# Designing a minibinder against a NUDIX hydrolase

The target was a NUDIX hydrolase from Candidatus Bathyarchaeota archaeon.

Target sequence: MLLRRNIQLVEERVLFKGRRLVLAERVFASNGAKFKAEVVKFGEAAAIVPIKGDGKIVLINQFRGSLNRWILEVPAGRVNPSESPEETARRELIEEIGYSAEKLTRLASIYMSPGYSDEILHIFLAEDLAYVGVKREKDEIIETIELKLEEAINRCLSEKVADSKTISALFLAQKYLSSPNSQSLLR

Starting minibinder: GFSKYDLFKNPKKATVLIIASRLYDALGEDPDEYDKLRDALFSYLKKKGLSIEDMKKFIEEDGNAEQRKAIEALLAGDLEYYEENFGKAAQ

Predicted starting complex, target first:
């Protein structure tokens, strides 16, 4: 451990609690001094790179009200209190694109915006997919697009502003699939 | 029941039960989706080495009324199609 000042969280209070966001203030103590930071409490989410037997990645074209734009994204969703990130990944995959996966590989876990949020995103590669269908009330909002991995990366990067979780997931999948440890995928 | 159902504990049973629910939703409502789901289910059974009897057992053990109705309709209307296109004699 490097020689660093000891910092302790001494207090947290909720400033605002919405349907999707909890804004809190944290007070820290270090050598008799206190300082504050604001945090958007989000918790954990899972994102999934779904690769089909033909090598294509399934992406969704998602309307984001906060951006007033359609954004090309990997399937993703929040981890529910009773779920592991793996359980979330399997559930979100079924709910958003109608596929079940038998093989799920965690590629990384990343902080999304540590400057102001506690959000952790768990990124998975999903393989050995089986079509199971999408529940009807959701299929009117989500459009799927299937592209080879390199084409998916190029499509996302051609946007003026790309989705960070999607770019991260696609590059992590590319790195994983090009490594010697992924030899089972080459067969 | 449902509380005994776990995607990680028995993914083959879970997959079959999910498709059965979707077949019920499509039955009489969306013939193209029904056919796609039917072929997906039969292809899954073949790919995973599951028999029609294995599927029926999954439904008996943990299926709800809708899933049972869907699989009953499937077996009544599509079993010959299964045997011709996904059974040992197929392809």
């Amino acid at each position: 451990m490097l020689l660093r000042r000891n910092i302790q969280l001494v207090e947290e209070r909720v400033l605002f609690k919405g349907r999707r966001l909890v804004l809190a203030e944290r007070v820290f103590a270090s050598n008799g001094a206190k300082f504050k930071a604001e945090v958007v409490k989000f918790g954990e989410a899972a994102a999934i790179v779904p690769i089909k037997g033909d090598g294509k990645i399934v992406l969704i074209n998602q309307f984001r009200g906060s951006l007033n734009r359609w954004i090309l994204e990997v399937p993703a969703g929040r981890v529910n209190p009773s779920e592991s990130p793996e359980e979330t990944a399997r559930r979100e995959l079924i709910e958003e694109i109608g596929y079940s996966a038998e093989k799920l590989t965690r590629l990384a876990s990343i902080y999304m915006s540590p400057g102001y949020s506690d959000e952790i995103l768990h990124i998975f590669l999903a393989e050995d997919l089986a079509y199971v269908g999408v529940k009807r009330e959701k299929d009117e909002i989500i459009e799927t697009i299937e592209l080879k991995l390199e084409e998916a990366i190029n499509r996302c990067l051609s946007e003026k502003v790309a989705d960070s979780k999607t770019i991260s997931a696609l590059f992590l999948a590319q790195k994983y699939l090009s490594s010697p440890n992924s030899q089972s995928l080459l067969r | 029941g449902f509380s005994k159902y776990d995607l990680f504990k028995n993914p083959k049973k879970a997959t079959v039960l999910i498709i059965a629910s979707r077949l019920y939703d499509a039955l009489g409502e969306d013939p193209d989706e029904y056919d796609k789901l039917r072929d997906a289910l039969f292809s899954y059974l073949k790919k995973k080495g599951l028999s029609i009897e294995d599927m029926k057992k999954f439904i008996e053990e943990d299926g709800n009324a809708e899933q049972r109705k869907a699989i009953e309709a499937l077996l009544a209307g599509d079993l010959e199609y299964y045997e011709e296109n996904f059974g040992k004699a197929a392809q």

Every structure and outcome here was predicted by computation, and none was measured in an assay.

## The N-terminal loop and helices 1 and 2

We began with p.Phe8Val and p.Lys12Arg. The binder's loop residue Phe8 had packed against target Glu86, Glu87 and Arg90, while Lys12, on helix 1, only grazed target Glu102. In this variant, the predicted bond with the target was far stronger than in the starting design, so it became our baseline.

Val8 kept the two glutamates, Arg12 formed a salt bridge with Glu102, and the binder's Phe2 and Leu7 picked up target Glu95 and Arg91, respectively. Arginine's reach and a less bulky loop may both have helped.

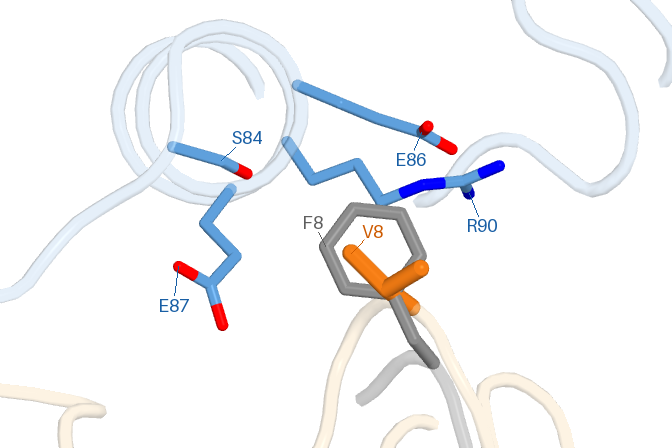
The p.Phe8Val site near target Glu86, Glu87 and Arg90, with the old side chain gray, the new one orange and target residues blue. Dashes in these pictures mark polar contacts in a single prediction; the description keeps to bonds found in a majority of the models.

Next came p.Ile18Val, p.Lys36Leu and p.Ala40Val. Ile18 had rested on target Ile94 and Val132, and the helix 2 residues Lys36 and Ala40 on target Tyr131. With these applied, contact was predicted to weaken sharply. No reliable bound structure emerged, so we could only speculate that a branched valine crowded Tyr131.

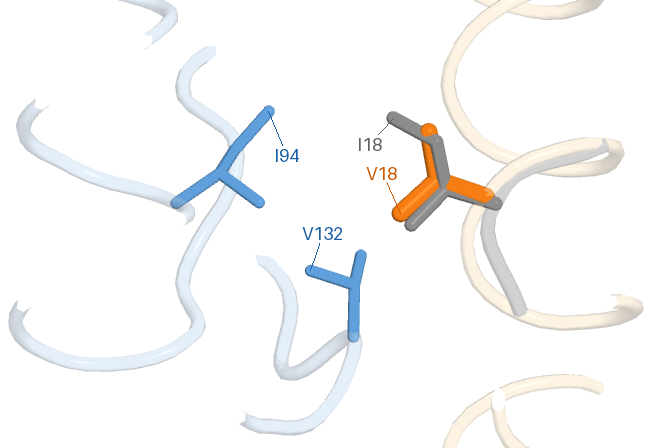
The p.Ile18Val site beside target Ile94 and Val132, with the variant laid onto the baseline pose.

We then tried p.Arg12Gln, p.Ile19Met and p.Tyr44Gln, at residues that had contacted target Glu102, Val132 and Ala130, respectively. Computationally, this binder compared very unfavorably with the baseline. Met19 still lay against Val132, but both glutamines scarcely reached their partners. Losing a charge pair and an aromatic surface together probably explained the drop.

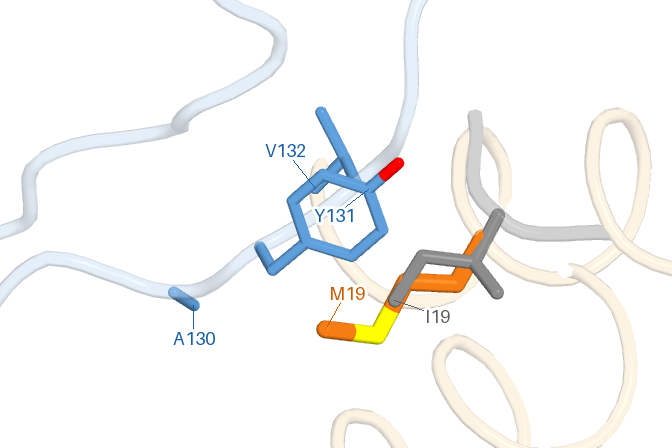
The p.Ile19Met site with target Ala130, Tyr131 and Val132.

Consider p.Leu7Ser, p.Arg12His and p.Thr15Gln. Leu7 had nestled against target Arg90, Arg91 and Ile94, Arg12 paired with target Glu102, and Thr15 hydrogen-bonded to target Ser100. Predicted binding was greatly diminished. The model found no dependable placement, plausibly because a hydrophobic anchor and two polar contacts were disturbed at once.

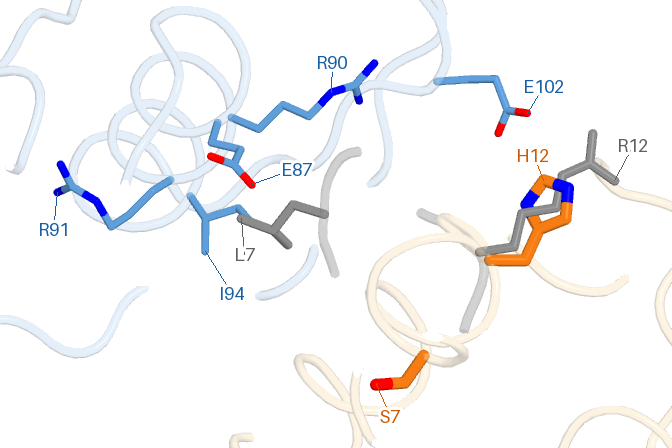
The p.Leu7Ser and p.Arg12His sites near target Arg90, Arg91, Ile94 and Glu102, superimposed on the baseline pose.

Then came p.Asp25Leu, p.Tyr44Arg and p.Lys48Arg. Asp25 had paired with target Lys135, Tyr44 covered target Ala130, and Lys48 bridged target Glu102 and Asp128. For this variant, the modelled interface bound far worse.

Yet Arg48 kept both salt bridges, and Arg44 added one to Glu102. Leu25 merely packed on Lys135, and the binder's Leu7 lost target Arg91. Perhaps those losses dominated, or three arginines around one glutamate were too many.

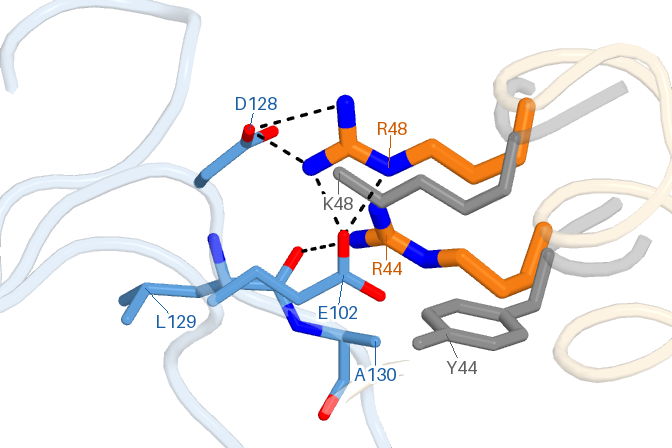
The p.Tyr44Arg and p.Lys48Arg sites with target Glu102, Asp128, Leu129 and Ala130.

Our next variant carried p.Ile18Ala, p.Pro31Asp and p.Lys48Asn. Ile18 had touched target Ile94 and Val132, Pro31 had no stable partner, and Lys48 held its two salt bridges. The predicted bond was far weaker than in the baseline, and no trustworthy complex formed. Removing both hydrophobic bulk and a positive charge was a likely cause.

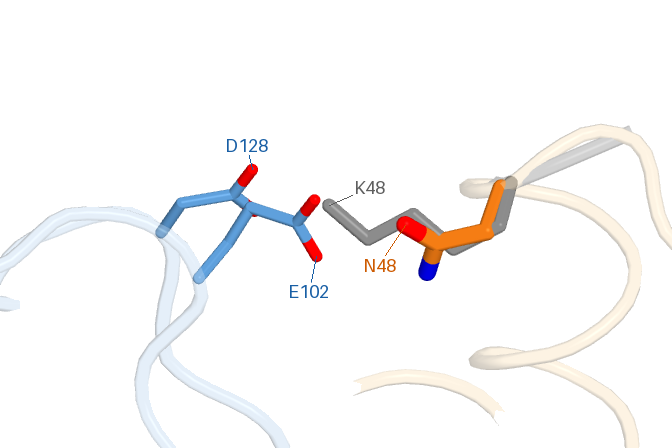
The p.Lys48Asn site near target Glu102 and Asp128, overlaid on the baseline pose.

## Around the target's Asp128 to Lys135 stretch

On helix 2, we made p.Lys36Arg, p.Ala40Ser and p.Lys47Arg. Lys36 and Ala40 had packed on target Tyr131, and Lys47 paired with target Asp128. With these applied, contact was predicted to strengthen, and this variant became the baseline.

Arg36 stayed on Tyr131, while Ser40 hydrogen-bonded to that residue's backbone. Arg47 kept the salt bridge and also bonded to the backbone of target Leu129. Satisfying exposed backbone groups probably helped, though no mutation was tested alone.

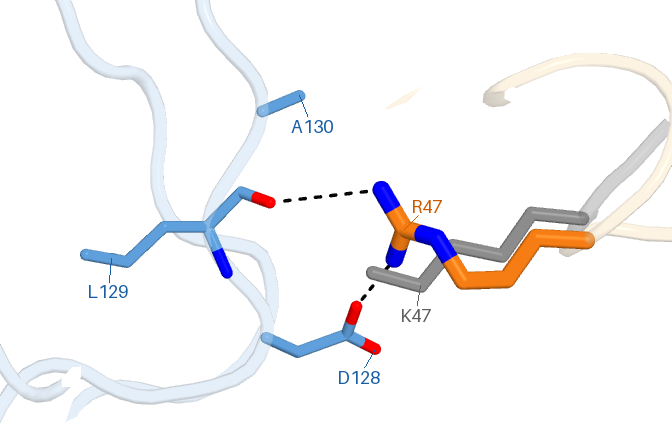
The p.Lys47Arg site with target Asp128, Leu129 and Ala130.

We followed with p.Arg22Thr and p.Leu37Ile. Arg22, on helix 1, had lain along target Gly133, Val134 and Lys135, bonding to the Gly133 backbone. Leu37 had touched target Tyr131 and Val132. Computationally, this binder compared unfavorably with the baseline. Thr22 bonded to the Val132 backbone instead, and Ile37 traded Val132 for Gly133. Threonine seemed too short to cover the far end of this loop.

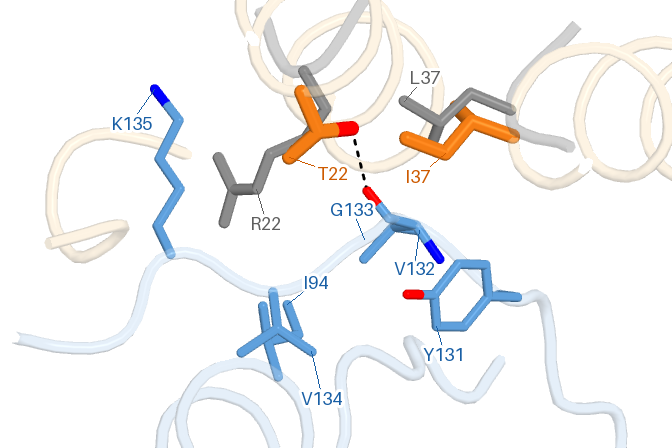
The p.Arg22Thr and p.Leu37Ile sites along target Tyr131 through Lys135.

Now take p.Arg12Phe and p.Glu33Asp. Arg12 had paired with target Glu102, and Glu33 hydrogen-bonded to target Tyr131. Binding was much diminished in the prediction. Phe12 touched Glu102 but offered no charge, Asp33 only brushed Tyr131, and the binder's N-terminal loop lost several contacts. Both missing polar bonds probably mattered.

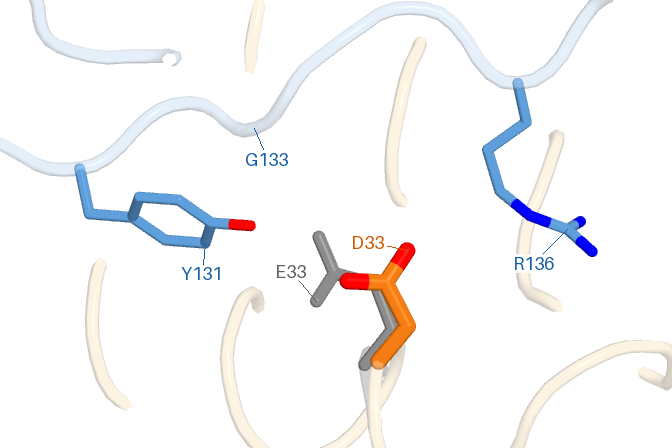
The p.Glu33Asp site near target Tyr131, Gly133 and Arg136.

With p.Arg12Lys and p.Glu29Tyr, we changed that same Glu102 partner and a loop residue that had skimmed target Arg136. The modelled interface bound worse. Tyr29 remained peripheral, and Lys12 hardly reached Glu102, although the binder's Tyr44 gained a hydrogen bond there. This suggested that position 12 needed arginine's reach as well as its charge.

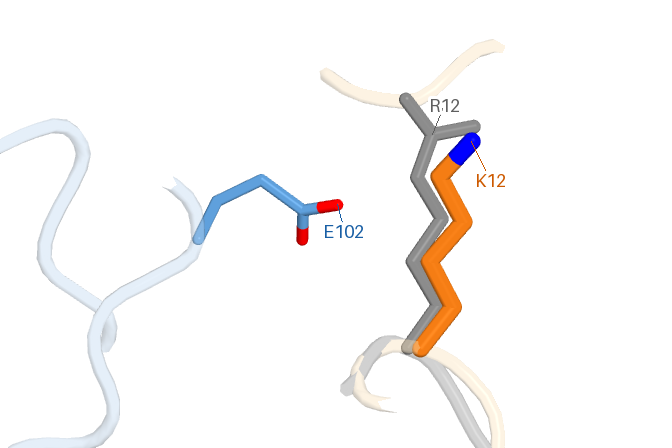
The p.Arg12Lys site beside target Glu102.

Next were p.Arg22Lys and p.Lys48Arg. Arg22 had spanned target Gly133 to Lys135, and Lys48 had paired with target Glu102 and Asp128. Here the predicted bond was far weaker than in the baseline. Lys22 touched only Gly133, without the hydrogen bond, Arg48 lost Asp128, and the binder's Leu7 lost contacts too. Preserving charge apparently did not preserve geometry.

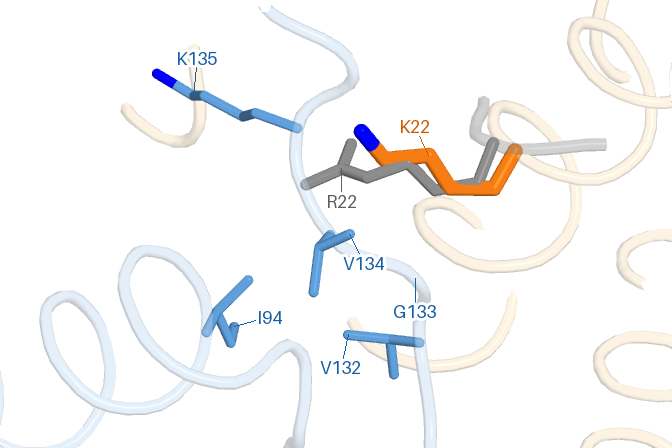
The p.Arg22Lys site near target Val132, Gly133, Val134 and Lys135.

## The loop before helix 2 and its neighbors

We turned to p.Asp30Glu and p.Ser40Gly. Asp30 had only grazed target Arg136, whereas Ser40 bonded to the backbone of target Tyr131. With both applied, contact was expected to weaken. Neither new residue held a lasting contact. Glycine has no hydroxyl to offer and tends to loosen helices, making it the likelier cause.

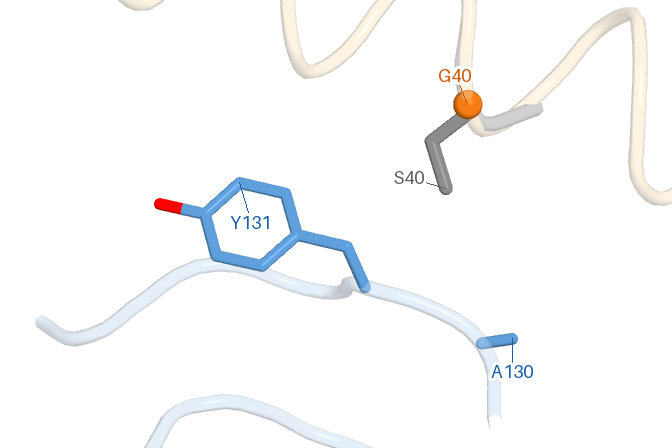
The p.Ser40Gly site with target Ala130 and Tyr131.

Another variant combined p.Asp30Ile, p.Glu33Ser and p.Arg47Gln. The old residues had, respectively, skimmed target Arg136, bonded to Tyr131, and engaged Asp128 and Leu129. Computationally, it bound less favorably than the baseline. Ile30 and Ser33 found no steady partner, and Gln47 scarcely met Asp128. Shorter, neutral side chains at 33 and 47 presumably could not sustain the polar bonds.

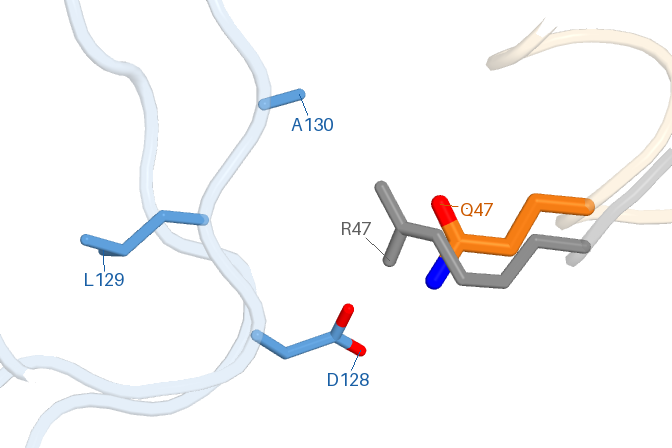
The p.Arg47Gln site with target Asp128, Leu129 and Ala130.

We also examined p.Ile19Met, p.Glu29Ile and p.Glu33Asp, at residues that had packed on target Val132, grazed Arg136 and bonded to Tyr131, respectively. Predicted binding was diminished. Met19 and Ile29 kept similar contacts, but Asp33 again lost the hydrogen bond. Being one carbon shorter than glutamate, it probably fell short of the tyrosine.

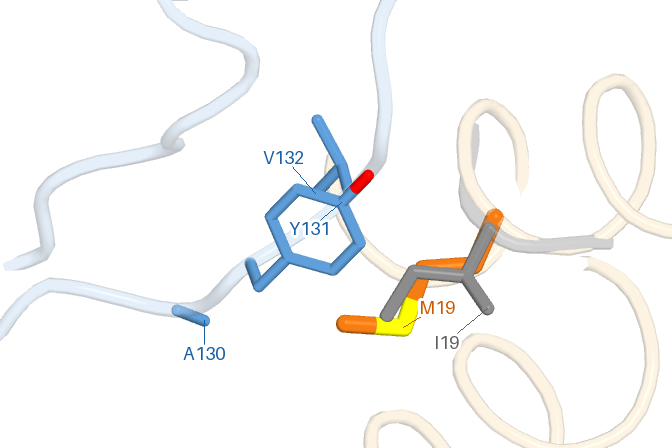
The p.Ile19Met site beside target Tyr131 and Val132.

Then we tried p.Glu33Leu and p.Arg47Tyr, replacing the partner of target Tyr131 and that of target Asp128 and Leu129. The modelled interface bound worse. Leu33 made only glancing contact with Tyr131, as did Tyr47 with Asp128. Bulk appeared to be a poor substitute for well-placed polar groups.

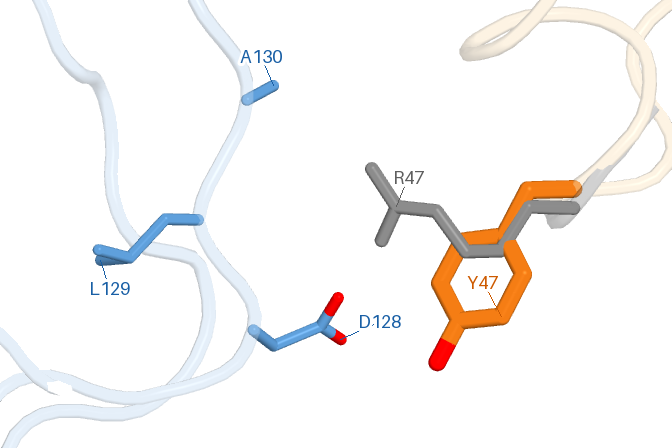
The p.Arg47Tyr site near target Asp128, Leu129 and Ala130.

## Basic residues on helices 1 and 2

Next came p.Arg22Leu and p.Arg47Gly. These arginines had bonded to the backbone of target Gly133 and Leu129, respectively, and Arg47 also paired with target Asp128. The predicted bond was far weaker than in the baseline, with no reliable docked structure. The pair had probably secured both ends of this target stretch.

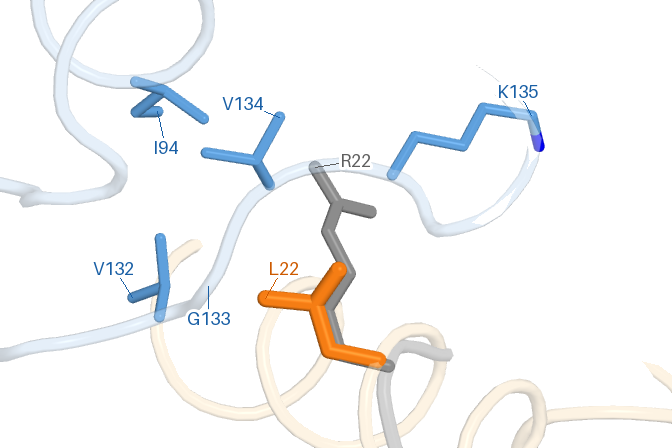
The p.Arg22Leu site near target Val132 through Lys135, with the variant placed on the baseline pose.

We also made p.Arg12Gln and p.Lys48His. Both original residues had formed salt bridges with target Glu102, and Lys48 another with target Asp128. With these applied, contact was predicted to weaken sharply. Gln12 lost touch with the target, while His48 and the binder's Tyr44 hydrogen-bonded to Glu102. Neutral bonds apparently could not replace three charge pairs.

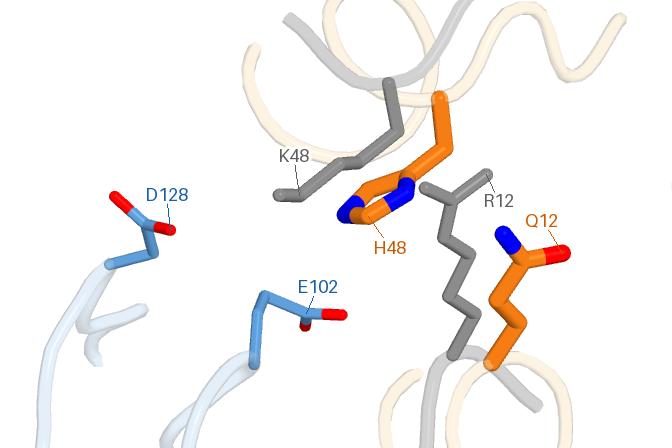
The p.Lys48His and p.Arg12Gln sites with target Glu102 and Asp128.

## What this target wants

The best design carried p.Phe8Val, p.Lys12Arg, p.Lys36Arg, p.Ala40Ser and p.Lys47Arg. It had a confidently modelled interface and was predicted to bind far better than the start.

Final minibinder: GFSKYDLVKNPRKATVLIIASRLYDALGEDPDEYDRLRDSLFSYLKRKGLSIEDMKKFIEEDGNAEQRKAIEALLAGDLEYYEENFGKAAQ

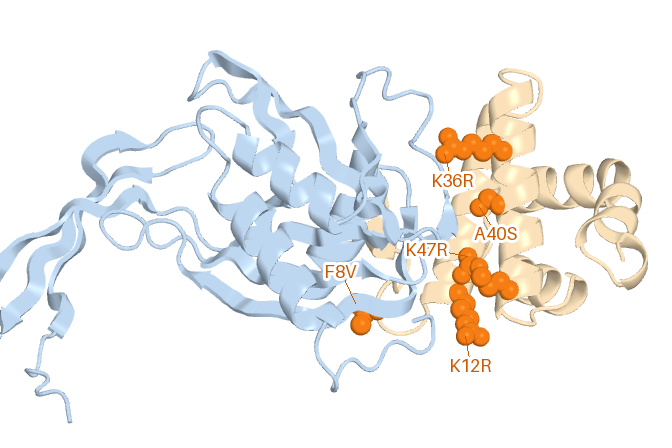
The final complex, with the target pale blue, the binder pale orange and side chains that differ from the start as orange spheres.

Since mutations always came in groups, each position's role remained an inference. The predictions favored positive charge facing target Glu102 and Asp128, supplied by the binder's Arg12, Arg47 and Lys48. They also favored hydrogen bonds to the target's exposed backbone, from Arg47 to Leu129, Ser40 to Tyr131 and Arg22 to Gly133. The binder's Glu33 and Thr15 added bonds to target Tyr131 and Ser100.

Packing completed the favored interface. The binder's Phe2, Leu7 and Val8 lay on the target helix spanning Glu86 to Glu95. Its Ile18, Ile19 and Leu37 surrounded target Val132, while Arg36 rested on target Tyr131 and Tyr44 on target Ala130.

The predictions argued against shortening or neutralizing the binder's long charged side chains, stripping its hydrophobic anchors, or treating lysine and arginine as interchangeable. They favored side chains with both the chemistry and the length to reach a particular partner.